The surface covered by the binder is a largely helical patch, with nonpolar side chains set among charged ones and loops at its edges. It belongs to a helix-turn-helix domain-containing protein from Micrococcaceae, and the binder is a nanobody, numbered sequentially along its chain. All structures and binding outcomes described here come from computation, not from measurement.

Target sequence: MNAQPDLTPRTVSVPEAGRILGISQTKSYELAQRGEFPVRVLQIGRMKRVSISQLEAYLNGEEALHEGSAQATA

Starting nanobody: QVQLQESGGGLVQAGGSLRLSCAASGSDISDYIMGWYRQAPGKQRELVAAIFISGVTLYANSVKGRFTISRDNAANTVYLQMNSLKPEDTAVYYCNVNGDDPLRGLFDYWGQGTQVTVSS

Computed backbone of the complex, before any changes:
């Protein structure tokens, strides 16, 4: 049901993604620098970005599944 | 500093539509991430939708395809268009501005909430 596809990836800045995740700007940059940000960080030249689709997946998975044992619920 | 006032809630039958508004004052919403959250009785508050500074939007799976967040920067107002409402959407809906300021750190401002009740 999306509008006509726009194949350009939708991304937000690391601190923007951090704000949705409850992480301060300073901590967000720190985690991203160390490769420890909770959602995959894309490196585009010197810029770091976070995919909206990855952020959505993380939030939906984390809200539905807090722990990696979700497969056991069947 | 930032004040948020929600409106547009009410009682609606299943399958119906409502449009929530969140008027902001005290700061320009174009500088911040704006969001809608909801809390049903006995449940934790959950993110429904967010709109980023760039205008990119994000939705919870439970509302994707049915709800649309938008903003009008000139009116300093954020909207949530809710279509195909279900009884499960019954909750208090909160508008939120989410920011991080070098002088203040991470901050949240919340409205007082507006009740949405969807009857079957």
């Amino acid at each position: 049901m999306n509008a006509q596809p726009d194949l350009t990836p939708r991304t937000v800045s690391v601190p923007e993604a951090g704000r949705i995740l409850g992480i301060s700007q300073t901590k967000s940059y720190e985690l991203a620098q160390r490769g420890e940000f909770p959602v995959r960080v894309l490196q585009i030249g010197r810029m770091k970005r976070v995919s909206i689709s990855q952020l959505e997946a993380y939030l939906n998975g984390e809200e539905a599944l807090h722990e990696g044992s979700a497969q056991a619920t069947a | 500093q930032v004040q948020l006032q929600e409106s547009g809630g009410g009682l609606v039958q299943a399958g119906g539509s409502l449009r929530l508004s969140c008027a902001a004052s005290g700061s320009d919403i174009s500088d911040y991430i704006m969001g809608w959250y909801r809390q049903a009785p006995g449940k934790q508050r959950e993110l429904v939708a967010a709109i980023f500074i760039s205008g990119v939007t994000l939705y919870a799976n439970s509302v994707k395809g049915r709800f649309t967040i938008s903003r009008d920067n000139a009116a300093n107002t954020v909207y949530l268009q809710m279509n195909s409402l279900k009884p499960e959407d019954t909750a208090v809906y909160y508008c939120n501005v989410n920011g991080d300021d070098p002088l203040r750190g991470l901050f949240d401002y919340w409205g007082q909430g507006t009740q949405v009740t969807v009857s079957s």

At the outset, the nanobody's CDR1 and CDR2 loops lie against target V12, E16, R19, I20 and I52, and CDR2 continues along the target helix bearing L55, E56 and L59. Framework residues meet target E56 and N60, while CDR3 runs from target R19 to Q25. Each variant is built from, and compared with, the working design, meaning the best one so far. All substitutions are in the nanobody.

## Variant 1: Y59F

With Y59F in CDR2, predicted binding is unchanged. The tyrosine hydrogen-bonds to target E56 through its backbone, and phenylalanine does the same. The hydroxyl appears dispensable, as one would expect for a main-chain contact. The starting nanobody remains the working design.

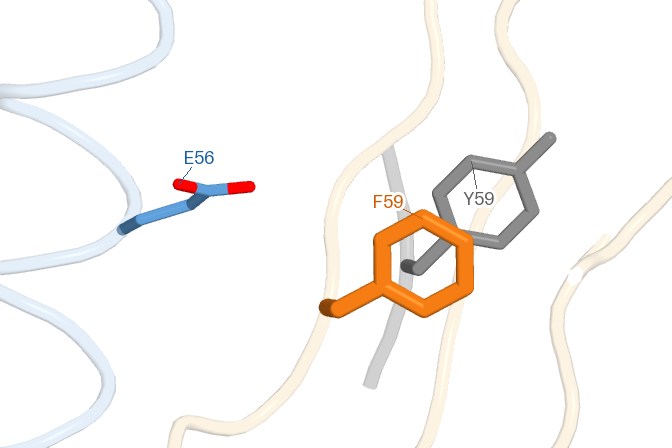
Y59F beside target E56, with the old side chain in gray, the new one in orange and target residues in blue. Dashes in these pictures mark polar contacts in a single prediction; the text goes by what most predictions agree on, which may be fewer bonds.

## Variant 2: F52L, N98S, L106G

Combining F52L in CDR2 with N98S and L106G in CDR3 is predicted to impair binding. In the working design, F52 rests against target V12, E16, I20 and I52, N98 hydrogen-bonds to the backbone of target R19, and L106 covers target G22 and S24. All three replacements are smaller and may leave gaps, but the variant cannot be placed reliably and their effects cannot be separated.

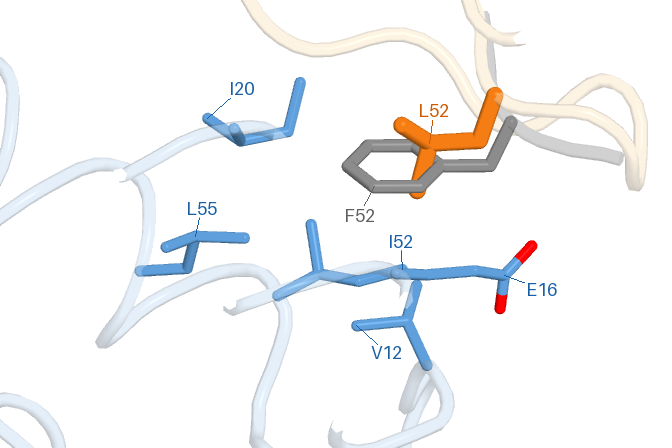
F52L with target V12, E16, I20, I52 and L55.

## Variant 3: F52Y, T57W, L58R

Three CDR2 substitutions, F52Y, T57W and L58R, give a predicted loss. They add a hydroxyl to the ring at 52, enlarge a threonine that only grazes target I52 and E56, and put a charge where leucine meets target L55, E56 and L59. Polar groups are costly to bury against hydrocarbon, which may contribute, although the modelled arrangement is too uncertain to show a cause.

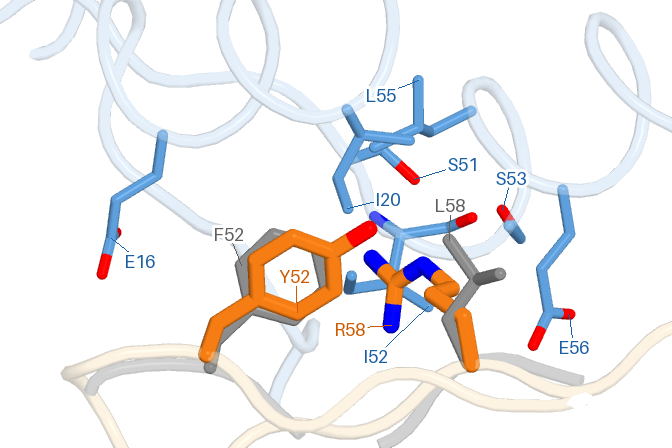
L58R and F52Y, laid onto the earlier design's pose, near target E16, I20, I52, L55 and E56.

## Variant 4: L58Y

The variant carrying only L58Y, in CDR2, is expected to be a weaker binder. Leucine fits against the target helix at L55, E56 and L59, whereas the tyrosine variant has no dependable placement. A long, rigid ring with a polar tip may be more than this space accepts.

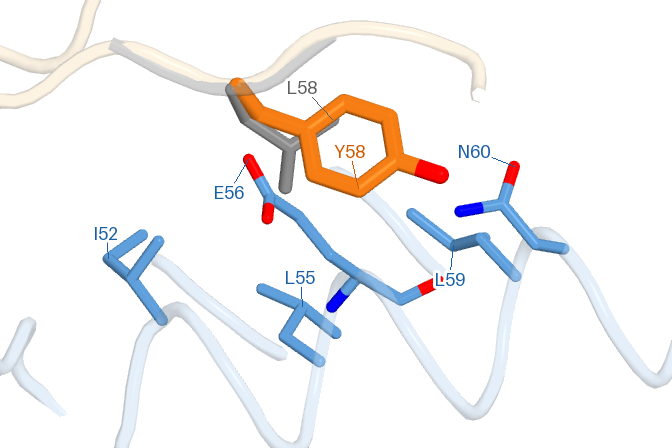
L58Y, laid onto the earlier design's pose, with target I52, L55, E56, L59 and N60.

## Variant 5: I33Q, G99W, D100Q

Predicted binding is reduced when I33Q in CDR1 accompanies G99W and D100Q in CDR3. All three sites border target R19: I33 also contacts target E16 and I20, G99 makes only a glancing contact, and D100 also hydrogen-bonds to the backbone of target Q25. The variant gives up a nonpolar side chain, a flexible glycine and a negative charge near the arginine. With its position on the target unresolved, any of these could matter.

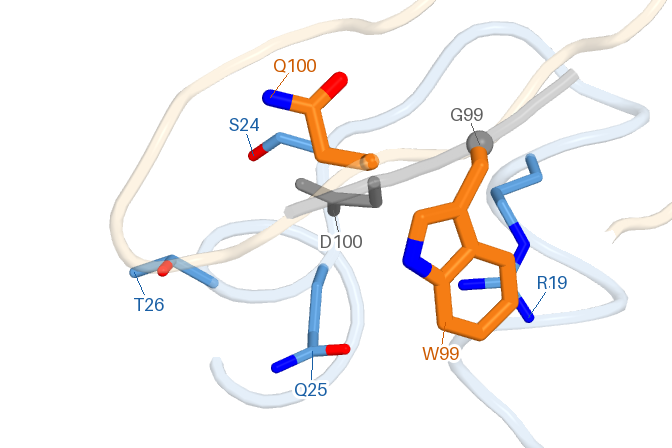
D100Q and G99W, laid onto the earlier design's pose, with target R19, S24, Q25 and T26.

## Variant 6: A50W

A50W, in CDR2, is predicted to impair binding. Alanine only just reaches target I20, so a larger nonpolar group could in principle add contact. No trustworthy complex emerges with tryptophan, however, which suggests too little room for its double ring. The working design is still the starting sequence.

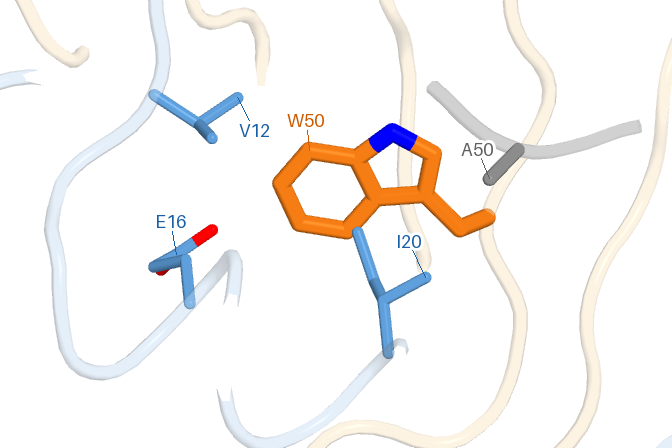
A50W with target V12, E16 and I20.

## Variant 7: V56Q

The CDR2 substitution V56Q leaves predicted binding essentially unchanged. Glutamine retains valine's contact with target I52, and its amide reaches a backbone hydrogen-bonding partner at target T11. Elsewhere, nanobody N98 and D100 lose their bonds to the backbones of target R19 and Q25, respectively. These changes may offset each other, and the variant is not adopted.

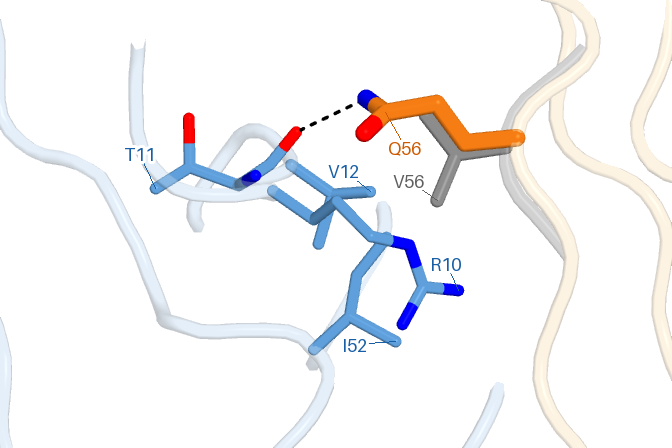
V56Q with target R10, T11, V12 and I52.

## Variant 8: S54E, V56Q, Y59F

Together, S54E, V56Q and Y59F in CDR2 bring a large predicted gain. Q56 hydrogen-bonds to the backbone of target T8 and T11 and lies against target P9, V12 and I52. The backbone of F59 bonds to target N60 as well as E56. E54 brushes target T8, E16 and R49, where serine had no lasting contact, and neighbouring I53 gains a backbone hydrogen bond and packing with target E16.

CDR2 thus seems more extensively anchored. V56Q and Y59F are each neutral alone, but S54E is not tested separately, so the credit belongs to the combination. All three enter the working design.

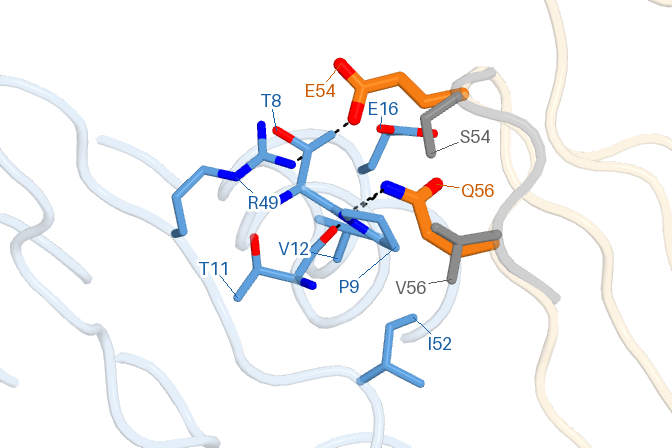
V56Q and S54E with target T8, P9, T11, V12, E16, R49 and I52.

## Variant 9: F52M, L58R, G99E

The modelled interaction gets much weaker with F52M and L58R in CDR2 and G99E in CDR3. A flexible chain replaces the ring that covers target V12, E16, I20, I52 and L55. Arginine at 58 could in principle pair with target E56, and glutamate at 99 with target R19, but no reliable structure supports either pairing. Disrupted nonpolar packing is one possible explanation, and the variant is set aside.

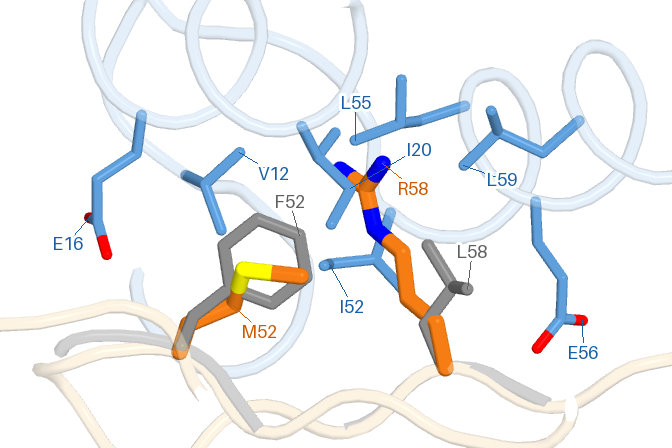
F52M and L58R, laid onto the earlier design's pose, with target V12, E16, I20, I52, L55, E56 and L59.

## Variant 10: F52N, E54F, Q56M

Changing CDR2 by F52N, E54F and Q56M produces a large predicted loss. Asparagine offers little to the nonpolar patch beneath F52, phenylalanine removes the negative charge near target R49, and methionine cannot reproduce the amide's bonds to the backbone of target T8 and T11. The new contacts are uncertain, so the loss cannot be assigned to one site.

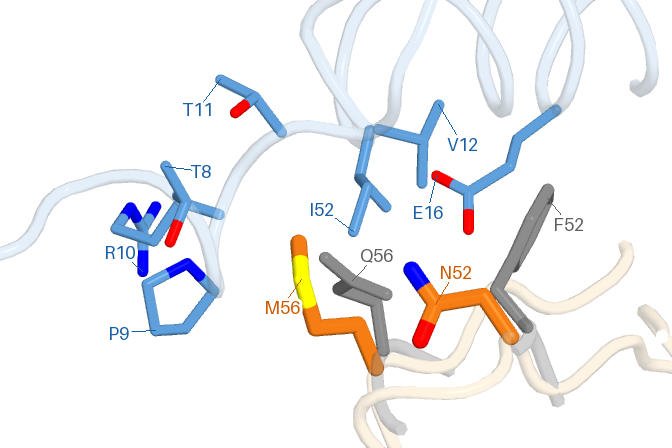
Q56M and F52N with target T8, P9, R10, T11, V12, E16 and I52.

## Variant 11: L58V

L58V, in CDR2, is predicted to improve binding. Valine keeps leucine's contacts with target E56 and L59 and exchanges target L55 for I52. New hydrogen bonds appear elsewhere, from framework N61 to target E62 and from N98 and the G99 backbone to target R19. Given the predicted loss with tyrosine, a compact nonpolar side chain may let the nanobody settle more comfortably against this helix. V58 joins the working design.

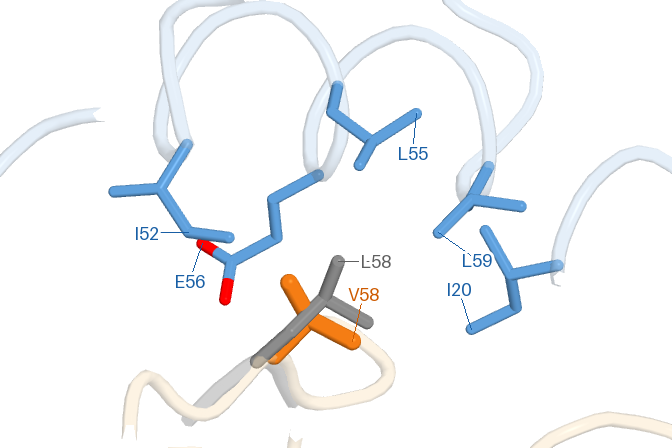
L58V with target I20, I52, L55, E56 and L59.

## Variant 12: A50W

In this background, A50W in CDR2 is expected to make a much weaker binder. Tryptophan now lies against target I20, which alanine scarcely reaches, so the contacts do not explain the result. Predicted losses in two backgrounds suggest crowding or strain, and A50 is retained.

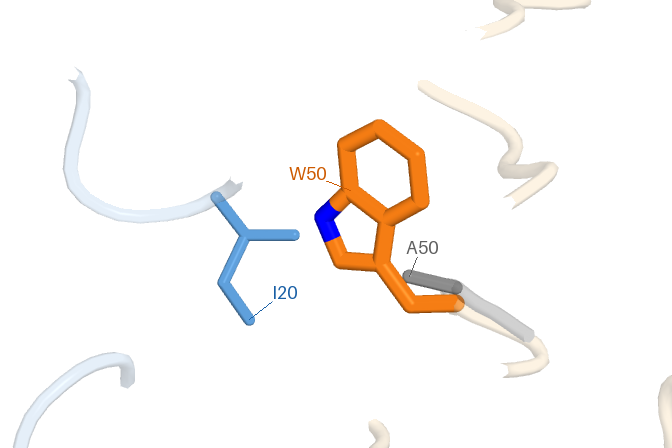
A50W beside target I20.

## Variant 13: Q56V

Restoring valine in CDR2 by Q56V sharply reduces predicted binding. Valine touches target R10, V12 and I52, but its side chain cannot hydrogen-bond to the backbone of target T8 and T11. Nanobody N98 and G99 also lose their bonds to target R19. Although the forward substitution is neutral in the starting nanobody, glutamine matters here, so its value seems to depend on the surrounding residues. Q56 stays.

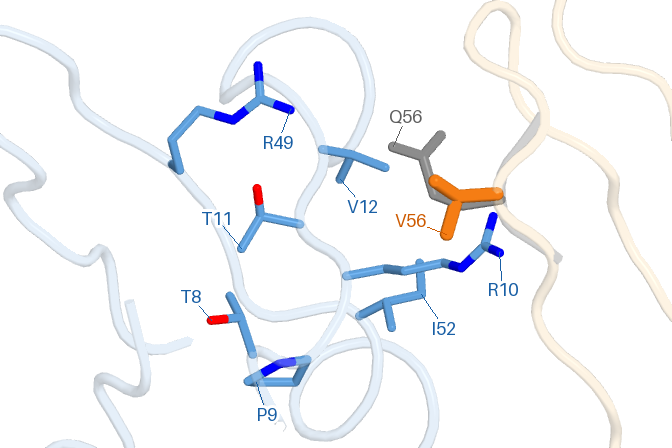
Q56V with target T8, P9, R10, T11, V12, R49 and I52.

## Variant 14: N98D, G99W, F107W

A large predicted loss follows N98D, G99W and F107W, all in CDR3. D98 forms a salt bridge with target R19 in place of asparagine's hydrogen bond. The backbone bonds from G99 and F107 to that arginine disappear, however, and neither tryptophan finds a stable contact. The bulky rings may distort the loop at a cost that one ion pair cannot repay; the effect of D98 alone is unknown. None is carried forward.

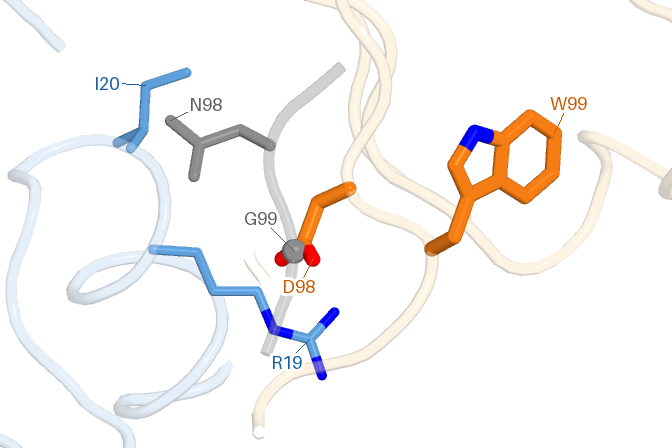
N98D and G99W with target R19 and I20.

## Variant 15: N98F

With N98F in CDR3, the modelled interaction gets stronger. Asparagine touches and hydrogen-bonds to target R19; phenylalanine gives up the bond but lies against both R19 and target I20. Arginine has a hydrocarbon stem and a flat charged end that can both pair well with an aromatic ring, and the broader packing probably outweighs the lost bond. F98 is taken into the working design.

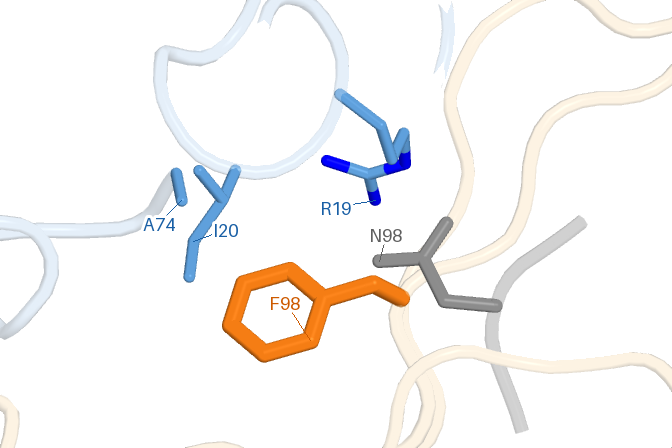
N98F with target R19, I20 and A74.

## Variant 16: F52R

Predicted binding is greatly reduced by F52R in CDR2. The ring's contacts with target V12, E16, I20, I52 and L55 give way to a hydrogen bond with the backbone of target T11, and the new positive charge lies close to that of target R49. The nanobody shifts, gaining contacts through Y37, K64 and F98, while I33 leaves target R19 and I53 leaves target E16. Lost nonpolar packing and charge repulsion are likely causes, and F52 is kept.

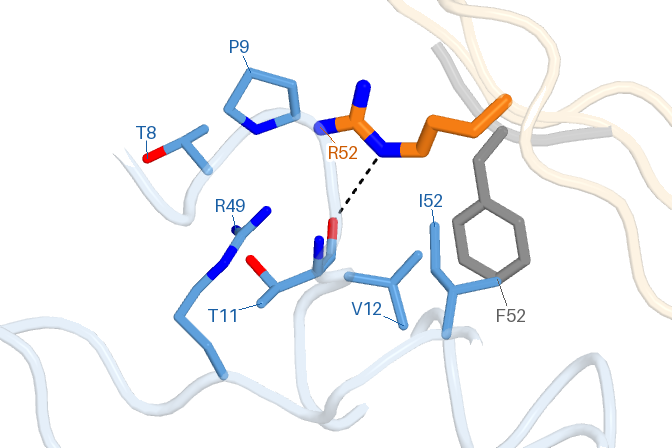
F52R, with the old binder laid onto the new pose, near target T8, P9, T11, V12, R49 and I52.

## Variant 17: Q56I

The CDR2 substitution Q56I is predicted to impair binding. Isoleucine maintains contact with target I52 but loses target V12 and the hydrogen bond to the backbone of target T11. Nanobody I53 also parts from target E16, and V58 from target L59. As with valine, a purely nonpolar side chain seems unable to replace the amide in this remodelled loop.

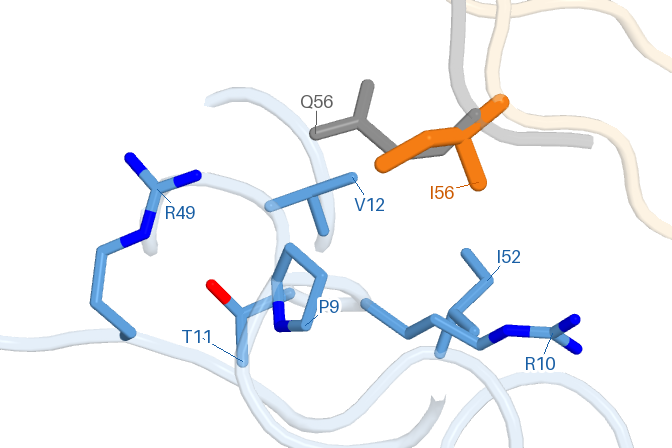
Q56I with target P9, R10, T11, V12, R49 and I52.

## What the target asks of a binder

The best design overall is variant 15, carrying S54E, V56Q, L58V, Y59F and N98F. Its interface is modelled with confidence, and it is expected to be a much stronger binder than the starting nanobody.

Final sequence: QVQLQESGGGLVQAGGSLRLSCAASGSDISDYIMGWYRQAPGKQRELVAAIFIEGQTVFANSVKGRFTISRDNAANTVYLQMNSLKPEDTAVYYCNVFGDDPLRGLFDYWGQGTQVTVSS

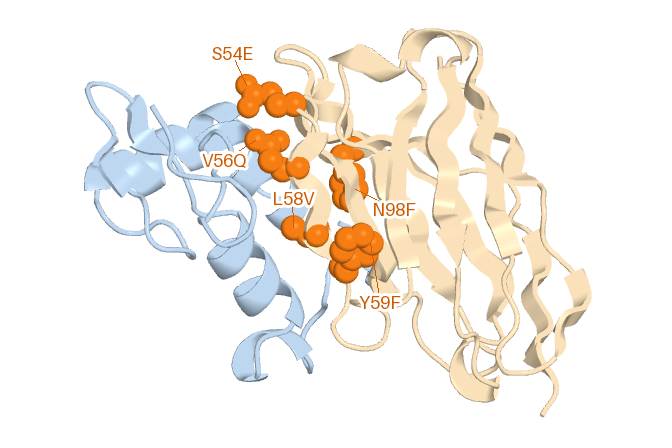
The whole final complex, with the target in pale blue, the binder in pale orange and the side chains that differ from the start as orange spheres.

The predictions favor a nonpolar centre: nanobody F52 over target V12, I20, I52 and L55, a compact valine at 58 against target I52 and L59, and an aromatic ring at 98 across target R19 and I20. Every variant that replaces F52 brings a predicted loss, though only arginine is tested alone.

Around this centre they favor well-placed polar contacts. In the remodelled CDR2, glutamine at 56 reaches the backbone of target T11. Nanobody K64 pairs with target E56, D108 with target R19, and E54 with target R49 despite the nearby like charge of target E16, although none of these salt bridges is tested in isolation. Position 59 bonds through its backbone and accepts tyrosine or phenylalanine, while the backbones of G99 and F107 hold target R19.

The predictions argue against tryptophan at 50, arginine at 52, tyrosine at 58, and valine or isoleucine at 56 once CDR2 is remodelled. More tentatively, since the evidence comes from combined substitutions, they also disfavor arginine at 58 and tryptophan at 99 or 107.